Mutational analysis of a minibinder designed against a Prevotellaceae PIN domain protein

The target was a PIN domain-containing nucleic acid-binding protein from Prevotellaceae, and the sequence used may represent one domain of it. The site was a largely helical surface with a hydrophobic patch bordered by acidic and basic residues.

Target sequence: MKRVFLDTNVLIDYLAHREPFFEEAAIIVSLAKHKKIRLYVASMSFAAASYILEKHYNNDLSIVKRVILKFMGWCRAVVIDERTIEEALASSFSDFEDGMQYVSAKRCKADVIVSRNTKDFVFSEIPCVEPHQFLEICLVN

Starting binder, 66 residues: SKDDKMMKMLLDLMEKLADQKQAGLGYDESDRADMQAAIRAYKRLEKKMGPRAEKYKEKYEEIMRQ

In the starting model, binder helix 1 laid K5, M6, M9, L10 and L13 over the patch formed by target I27, L31, L135 and L139, then continued past target H34. Binder helix 2 and the preceding loop paired aspartates with target K33 and K70, and arginines with target E19 and E23.

All structures and effects reported here are computed predictions, plausible but untested by experiment. Each variant was made from the best design so far, termed the baseline, and compared with it.

S30E replaced a serine in binder helix 2 that only grazed target Y14, K33, K70 and W74. Its predicted effect on binding was essentially null, and it was not kept. The glutamate formed a salt bridge with target K70, while binder L13 took over from L17 in contacting target H34. Target K70 already had a partner in binder D28, so a second carboxylate may have added little.

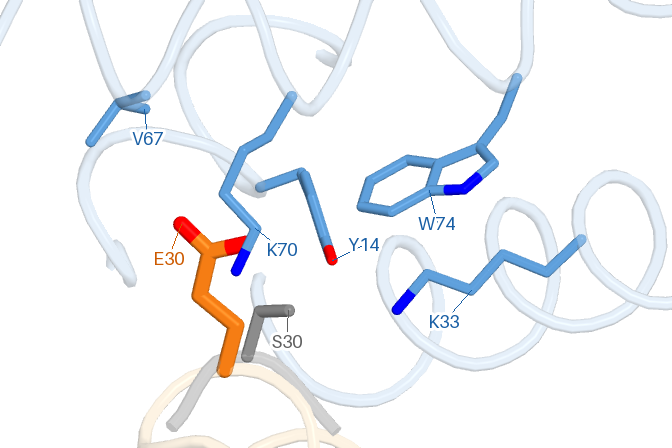
Binder S30E with target Y14, K33, K70 and W74, showing the old side chain in gray, the new one in orange and target residues in blue. Dashes in these pictures mark polar contacts in a single prediction; some don't hold up in repeat predictions, and the text doesn't count them.

A41R altered a helix 2 alanine that lay just within reach of target E23 and I27. After this mutation, the binder showed a large loss in predicted affinity, and the baseline stood. The variant could not be placed on the target with confidence, so no contacts were available to explain the loss. Possibly a charged group was poorly tolerated beside the hydrophobic target I27, despite the glutamates nearby.

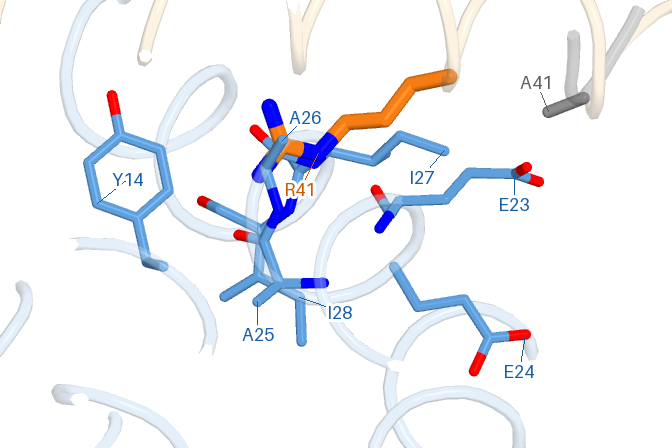
Binder A41R laid onto the earlier design's pose, with target E23, E24, A26 and I27.

L10S changed a helix 1 leucine that rested against target I27. Against this target, the mutation was predicted to be strongly unfavorable, and it was discarded. No reliable bound arrangement emerged. Serine is small, polar and less inclined to form helices than leucine, so it may have both uncovered the hydrophobic patch and loosened the binder's own fold.

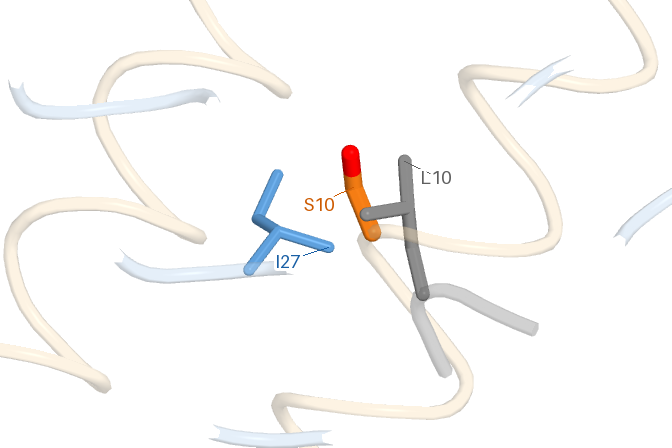
Binder L10S with target I27.

R40L exchanged the helix 2 arginine that formed salt bridges with both target E19 and E23. Its computed effect on binding was unfavorable, and arginine was retained. Leucine still packed against target E23 but could make neither ion pair. This acidic edge of the site appeared to reward a complementary charge more than a nonpolar contact.

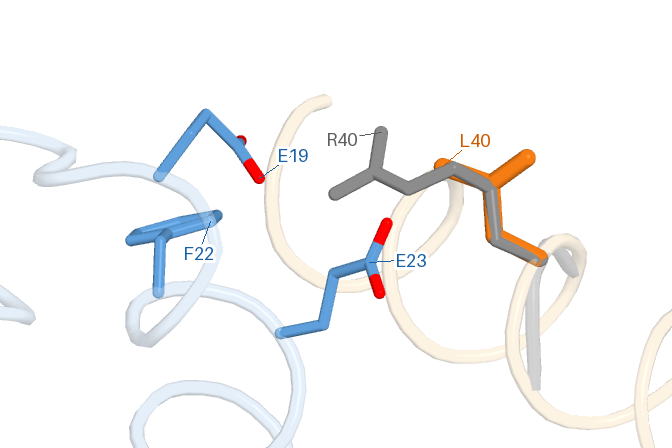
Binder R40L with target E19, F22 and E23.

K16E reversed the charge of a helix 1 lysine that lay against target H34, close to the like charge of target K36. The resulting binder showed approximate parity with the baseline in predicted affinity and was not adopted. The glutamate kept the histidine contact and formed a salt bridge with target K36. In addition, binder M9 reached target I27, and binder S30 hydrogen-bonded to target K33. The new ion pair may have repaid little more than the cost of shedding water from the two charges.

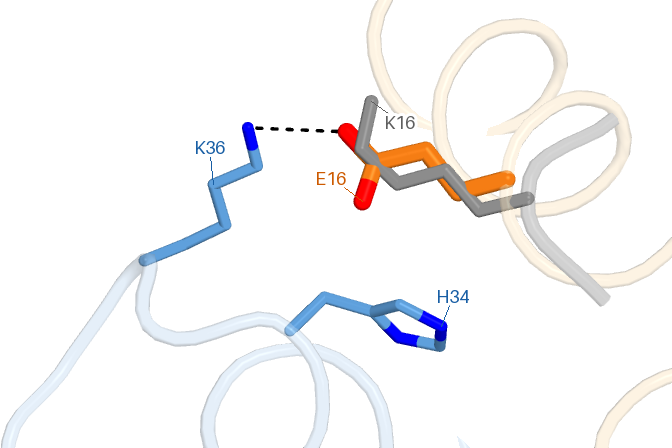
Binder K16E with target H34 and K36.

A37Y substituted a helix 2 alanine that sat against target E23. For this target, the change was modelled as highly unfavorable, and alanine stayed. The model gave no dependable placement of the binder. An alanine that makes direct contact implies a close approach of the helix, which probably left no room for a tyrosine ring.

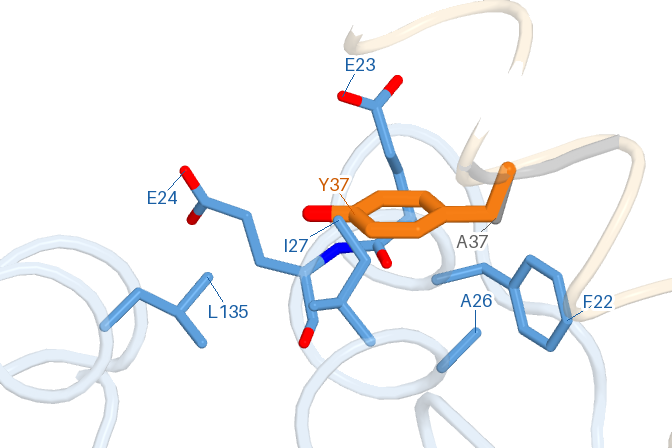
Binder A37Y laid onto the earlier design's pose, with target F22, E23, A26 and I27.

R44Q replaced the other helix 2 arginine paired with target E23. The predicted effect on binding was unfavorable, and the baseline was unchanged. Glutamine, shorter and uncharged, made only marginal contact with the glutamate. As at binder position 40, the missing salt bridge was the likely cause, suggesting that the two arginines were not redundant.

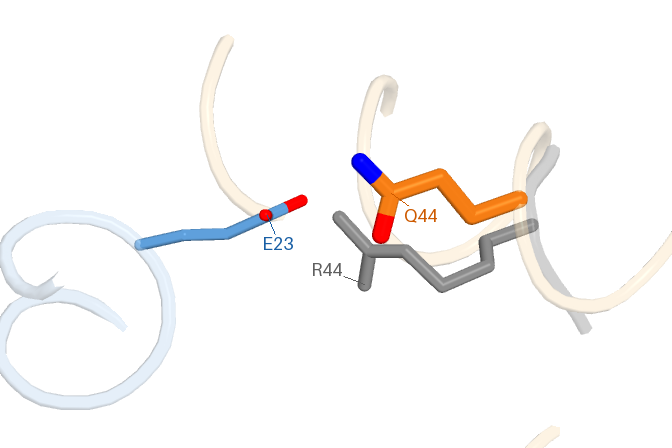
Binder R44Q with target E23.

K16L altered the helix 1 lysine that contacted target H34 and approached target K36. After this mutation, the binder showed a large gain in predicted affinity, and the variant became the baseline. Leucine preserved the packing on target H34 without placing a positive charge beside K36. Contacts also shifted along the helix: binder M9 and L13 moved from target L31 to I27, and binder M6 from target L139 to E136. Glutamate had also removed the repulsion, to no clear benefit, so the gain more plausibly came from a nonpolar surface against the histidine ring, perhaps helped by the repacking.

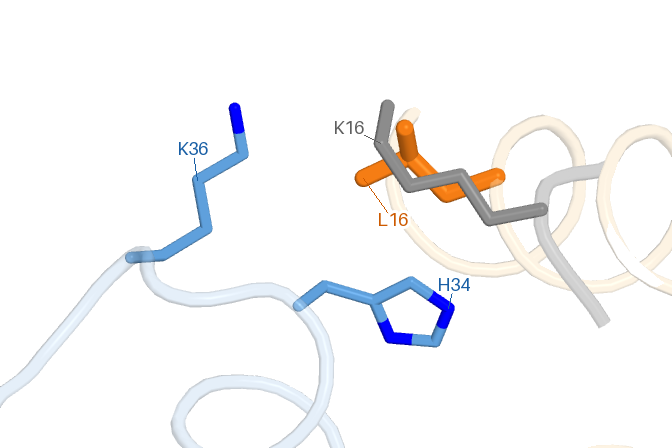
Binder K16L with target H34 and K36.

K59R changed a lysine in binder helix 3 that had no persistent contact with the target. It was predicted to have no appreciable effect and was not carried forward. The arginine likewise made no lasting contact, consistent with a charge-conserving exchange outside the interface.

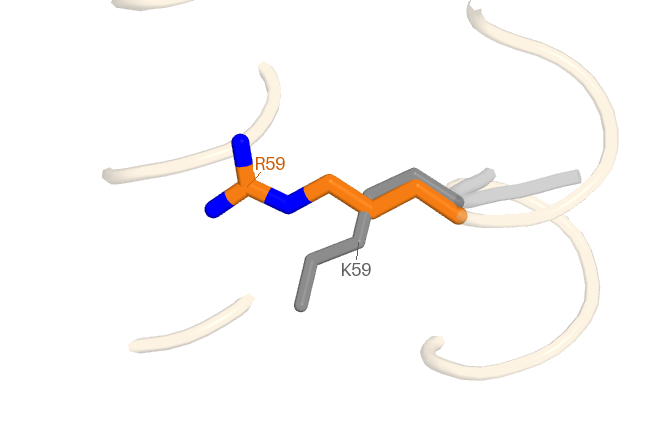
Binder K59R, with no target residue near enough to be drawn.

L13D replaced a helix 1 leucine that packed against target I27 and S30. Its modelled effect on binding was strongly unfavorable, and leucine was kept. The aspartate hydrogen-bonded to target S30, and packing appeared between binder L10 and target I27 and between binder R40 and target E23. These additions presumably could not offset losing the leucine's packing and bringing a charge into the hydrophobic patch.

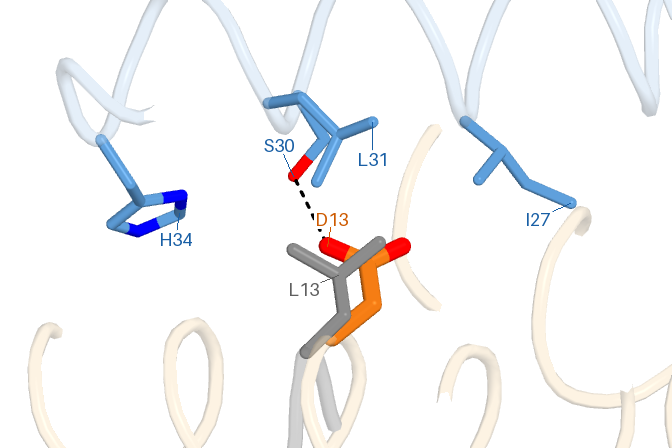
Binder L13D with target I27, S30, L31 and H34.

L10F+L17K changed two helix 1 leucines, of which L10 now only brushed target I27 and L17 lay against target H34. Together they produced a loss in predicted affinity relative to the baseline, and neither was retained. Binder F10 packed against target I27, whereas binder K17 sat near the like charge of target K33. Among other shifts, binder M9 and L13 left target I27, and binder Q20 lost a hydrogen bond to target H34. Repulsion and lost histidine packing at position 17 offered a plausible explanation, but the phenylalanine might also have displaced its neighbors, and the two effects could not be separated.

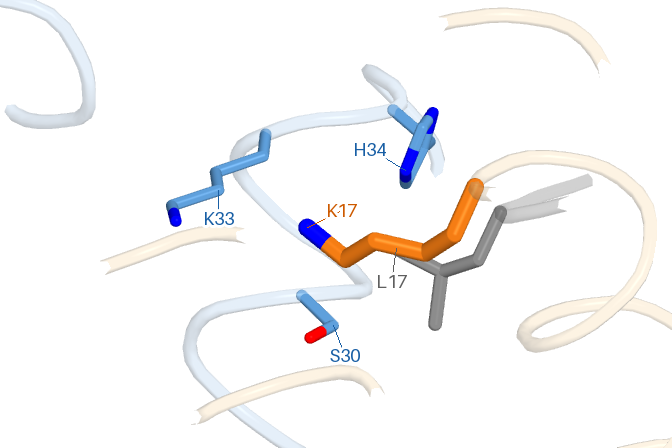
Binder L17K, from L10F+L17K, with target S30, K33 and H34.

L13H put histidine in place of the binder leucine that contacted target I27 and S30. Against the target, it was computed to be highly unfavorable, and it was dropped. No trustworthy bound structure was obtained. Taken with L13D, this suggested that the position needed an aliphatic side chain and tolerated polar groups poorly, even one close to leucine in size.

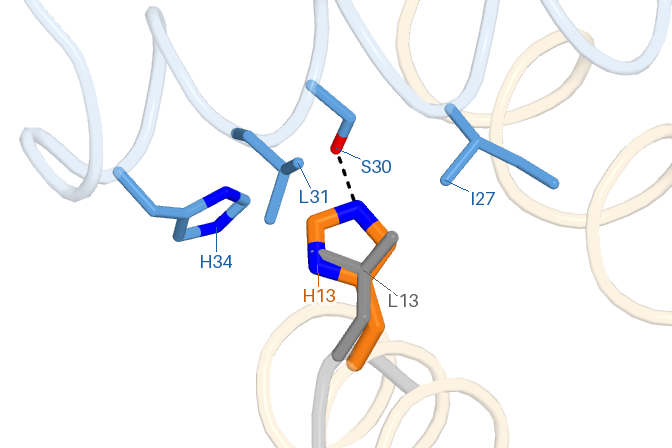
Binder L13H with target I27, S30, L31 and H34.

L16G replaced the previously introduced helix 1 leucine that rested on target H34. The predicted effect on binding was strongly unfavorable, and L16 remained. Glycine scarcely reached the histidine, and the hydrogen bond from binder Q20 to that residue disappeared. Binder M9 and L13 slid back from target I27 to L31, while binder L10 regained target I27. The result supported a direct role for leucine packing, since glycine also lacks a charge, although its flexibility may have weakened the helix too.

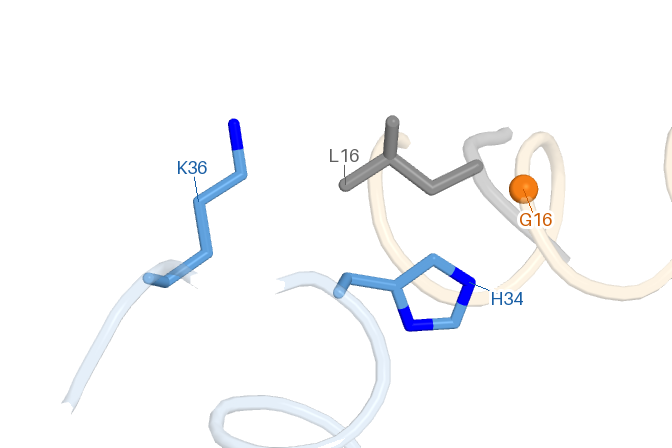
Binder L16G with target H34 and K36.

L17M exchanged the adjacent binder leucine, which also lay against target H34. Predicted affinity stayed roughly level with the baseline, and the mutation was not kept. Methionine maintained the histidine contact. Elsewhere, binder L10 replaced L13 on target I27, L13 moved to target L31, and binder D34 traded packing on target S30 for a hydrogen bond to target Y14. One nonpolar side chain apparently served about as well as another of similar size.

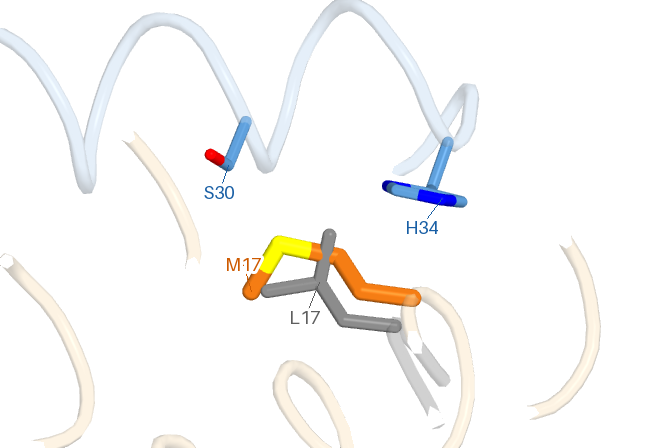
Binder L17M with target S30 and H34.

D34N altered a helix 2 aspartate that packed against target S30 and formed a salt bridge with target K33. For this target, the mutation was predicted to be highly unfavorable, and aspartate was retained. Asparagine packed against target Y14 and hydrogen-bonded to it, but the salt bridge was gone. So were the hydrogen bonds from binder S30 to target K33 and from binder Q20 to target H34. Because the two side chains are almost identical in shape, the negative charge was probably what mattered.

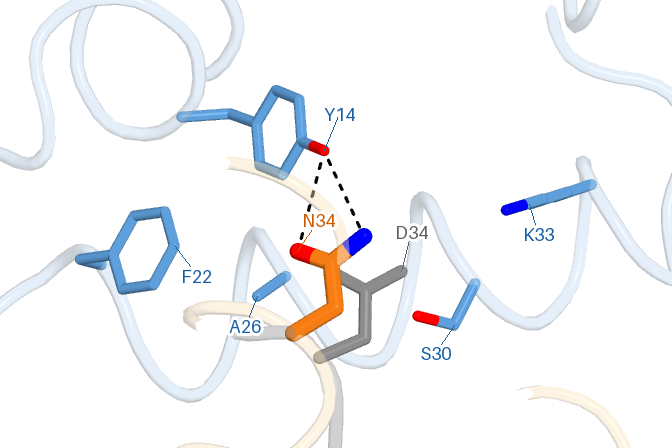
Binder D34N with target Y14, S30 and K33.

A41Y substituted the helix 2 alanine that, in the current baseline, packed against target E23. Its computed effect on binding was favorable, and the variant, carrying K16L+A41Y, became the baseline. The tyrosine lay against target E24 and I27, with no other contacts gained or lost. Its ring probably filled open space at the rim of the hydrophobic patch. The contrast with A41R suggested that this space accepted a large side chain but suited a neutral aromatic ring far better than a flexible cation.

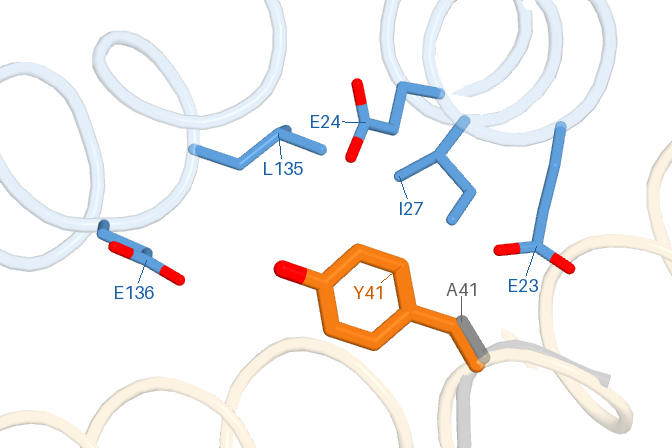
Binder A41Y with target E23, E24 and I27.

L17Y+A38I changed a helix 1 leucine in contact with target H34 and a helix 2 alanine that only skimmed target I27. After these mutations, the binder showed a gain in predicted affinity over the baseline, and both were carried forward. Binder Y17 hydrogen-bonded to target S30 and packed against target S30, K33 and H34, whereas binder I38 made only glancing contact with target I27 and S30. Binder D28 added packing on target K70, and binder D34 a hydrogen bond to target Y14. Meanwhile, binder M6 moved from target E136 to L139, and binder M9 and L13 left target I27. The tyrosine's broader contacts may have contributed, as may the isoleucine's added bulk, but neither mutation was tested alone.

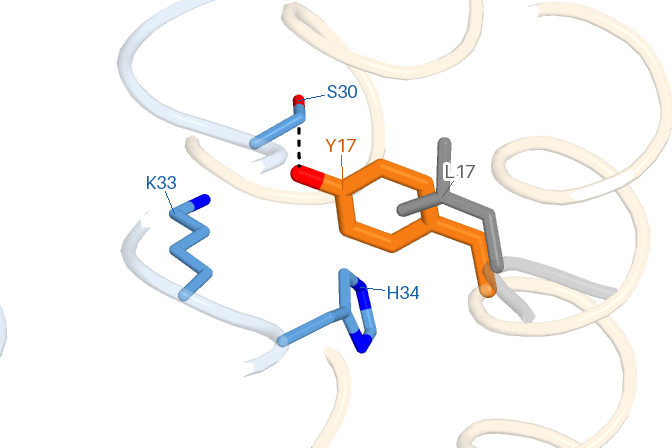
Binder L17Y, from L17Y+A38I, with target S30, K33 and H34.

The best design overall was K16L+L17Y+A38I+A41Y. It was predicted to bind far better than the starting binder, and its interface was modelled with confidence.

Final binder: SKDDKMMKMLLDLMELYADQKQAGLGYDESDRADMQAIIRYYKRLEKKMGPRAEKYKEKYEEIMRQ

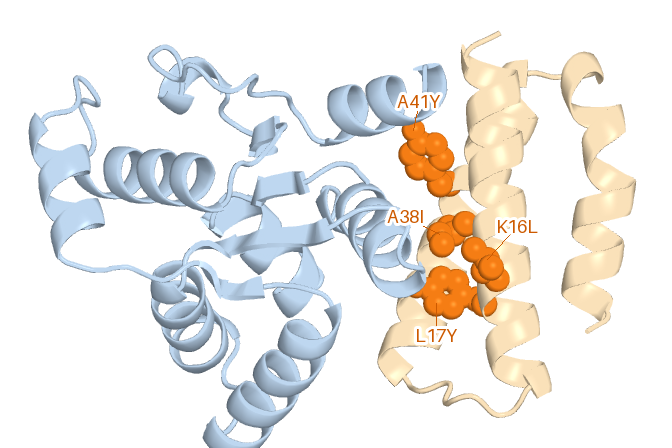
The final complex, with the target in pale blue, the binder in pale orange and the side chains that differ from the start as orange spheres.

Overall, the predictions favored a binder with a nonpolar face on helix 1. Binder M6, M9, L10 and L13 covered target I27, L31, L135 and L139, and leucine was preferred over every polar replacement tried at positions 10 and 13. Binder position 16 was best served by leucine against target H34. Position 17 accepted leucine or methionine, and tyrosine there was favored in combination with isoleucine at position 38.

On helix 2, the predictions favored complementary charge and side chains sized to the available space: aspartate at binder position 34 for target K33, arginines at 40 and 44 for the acidic edge at target E19 and E23, a small residue at 37, and tyrosine at 41 against target E24 and I27. They disfavored neutralizing those three charges, and placing polar residues at binder position 10 or 13, glycine at 16, tyrosine at 37 or arginine at 41, as well as the pair L10F+L17K. Additional salt bridges from binder positions 16 and 30 brought no predicted benefit, so the modelled gains came with uncharged packing added around the existing ion pairs.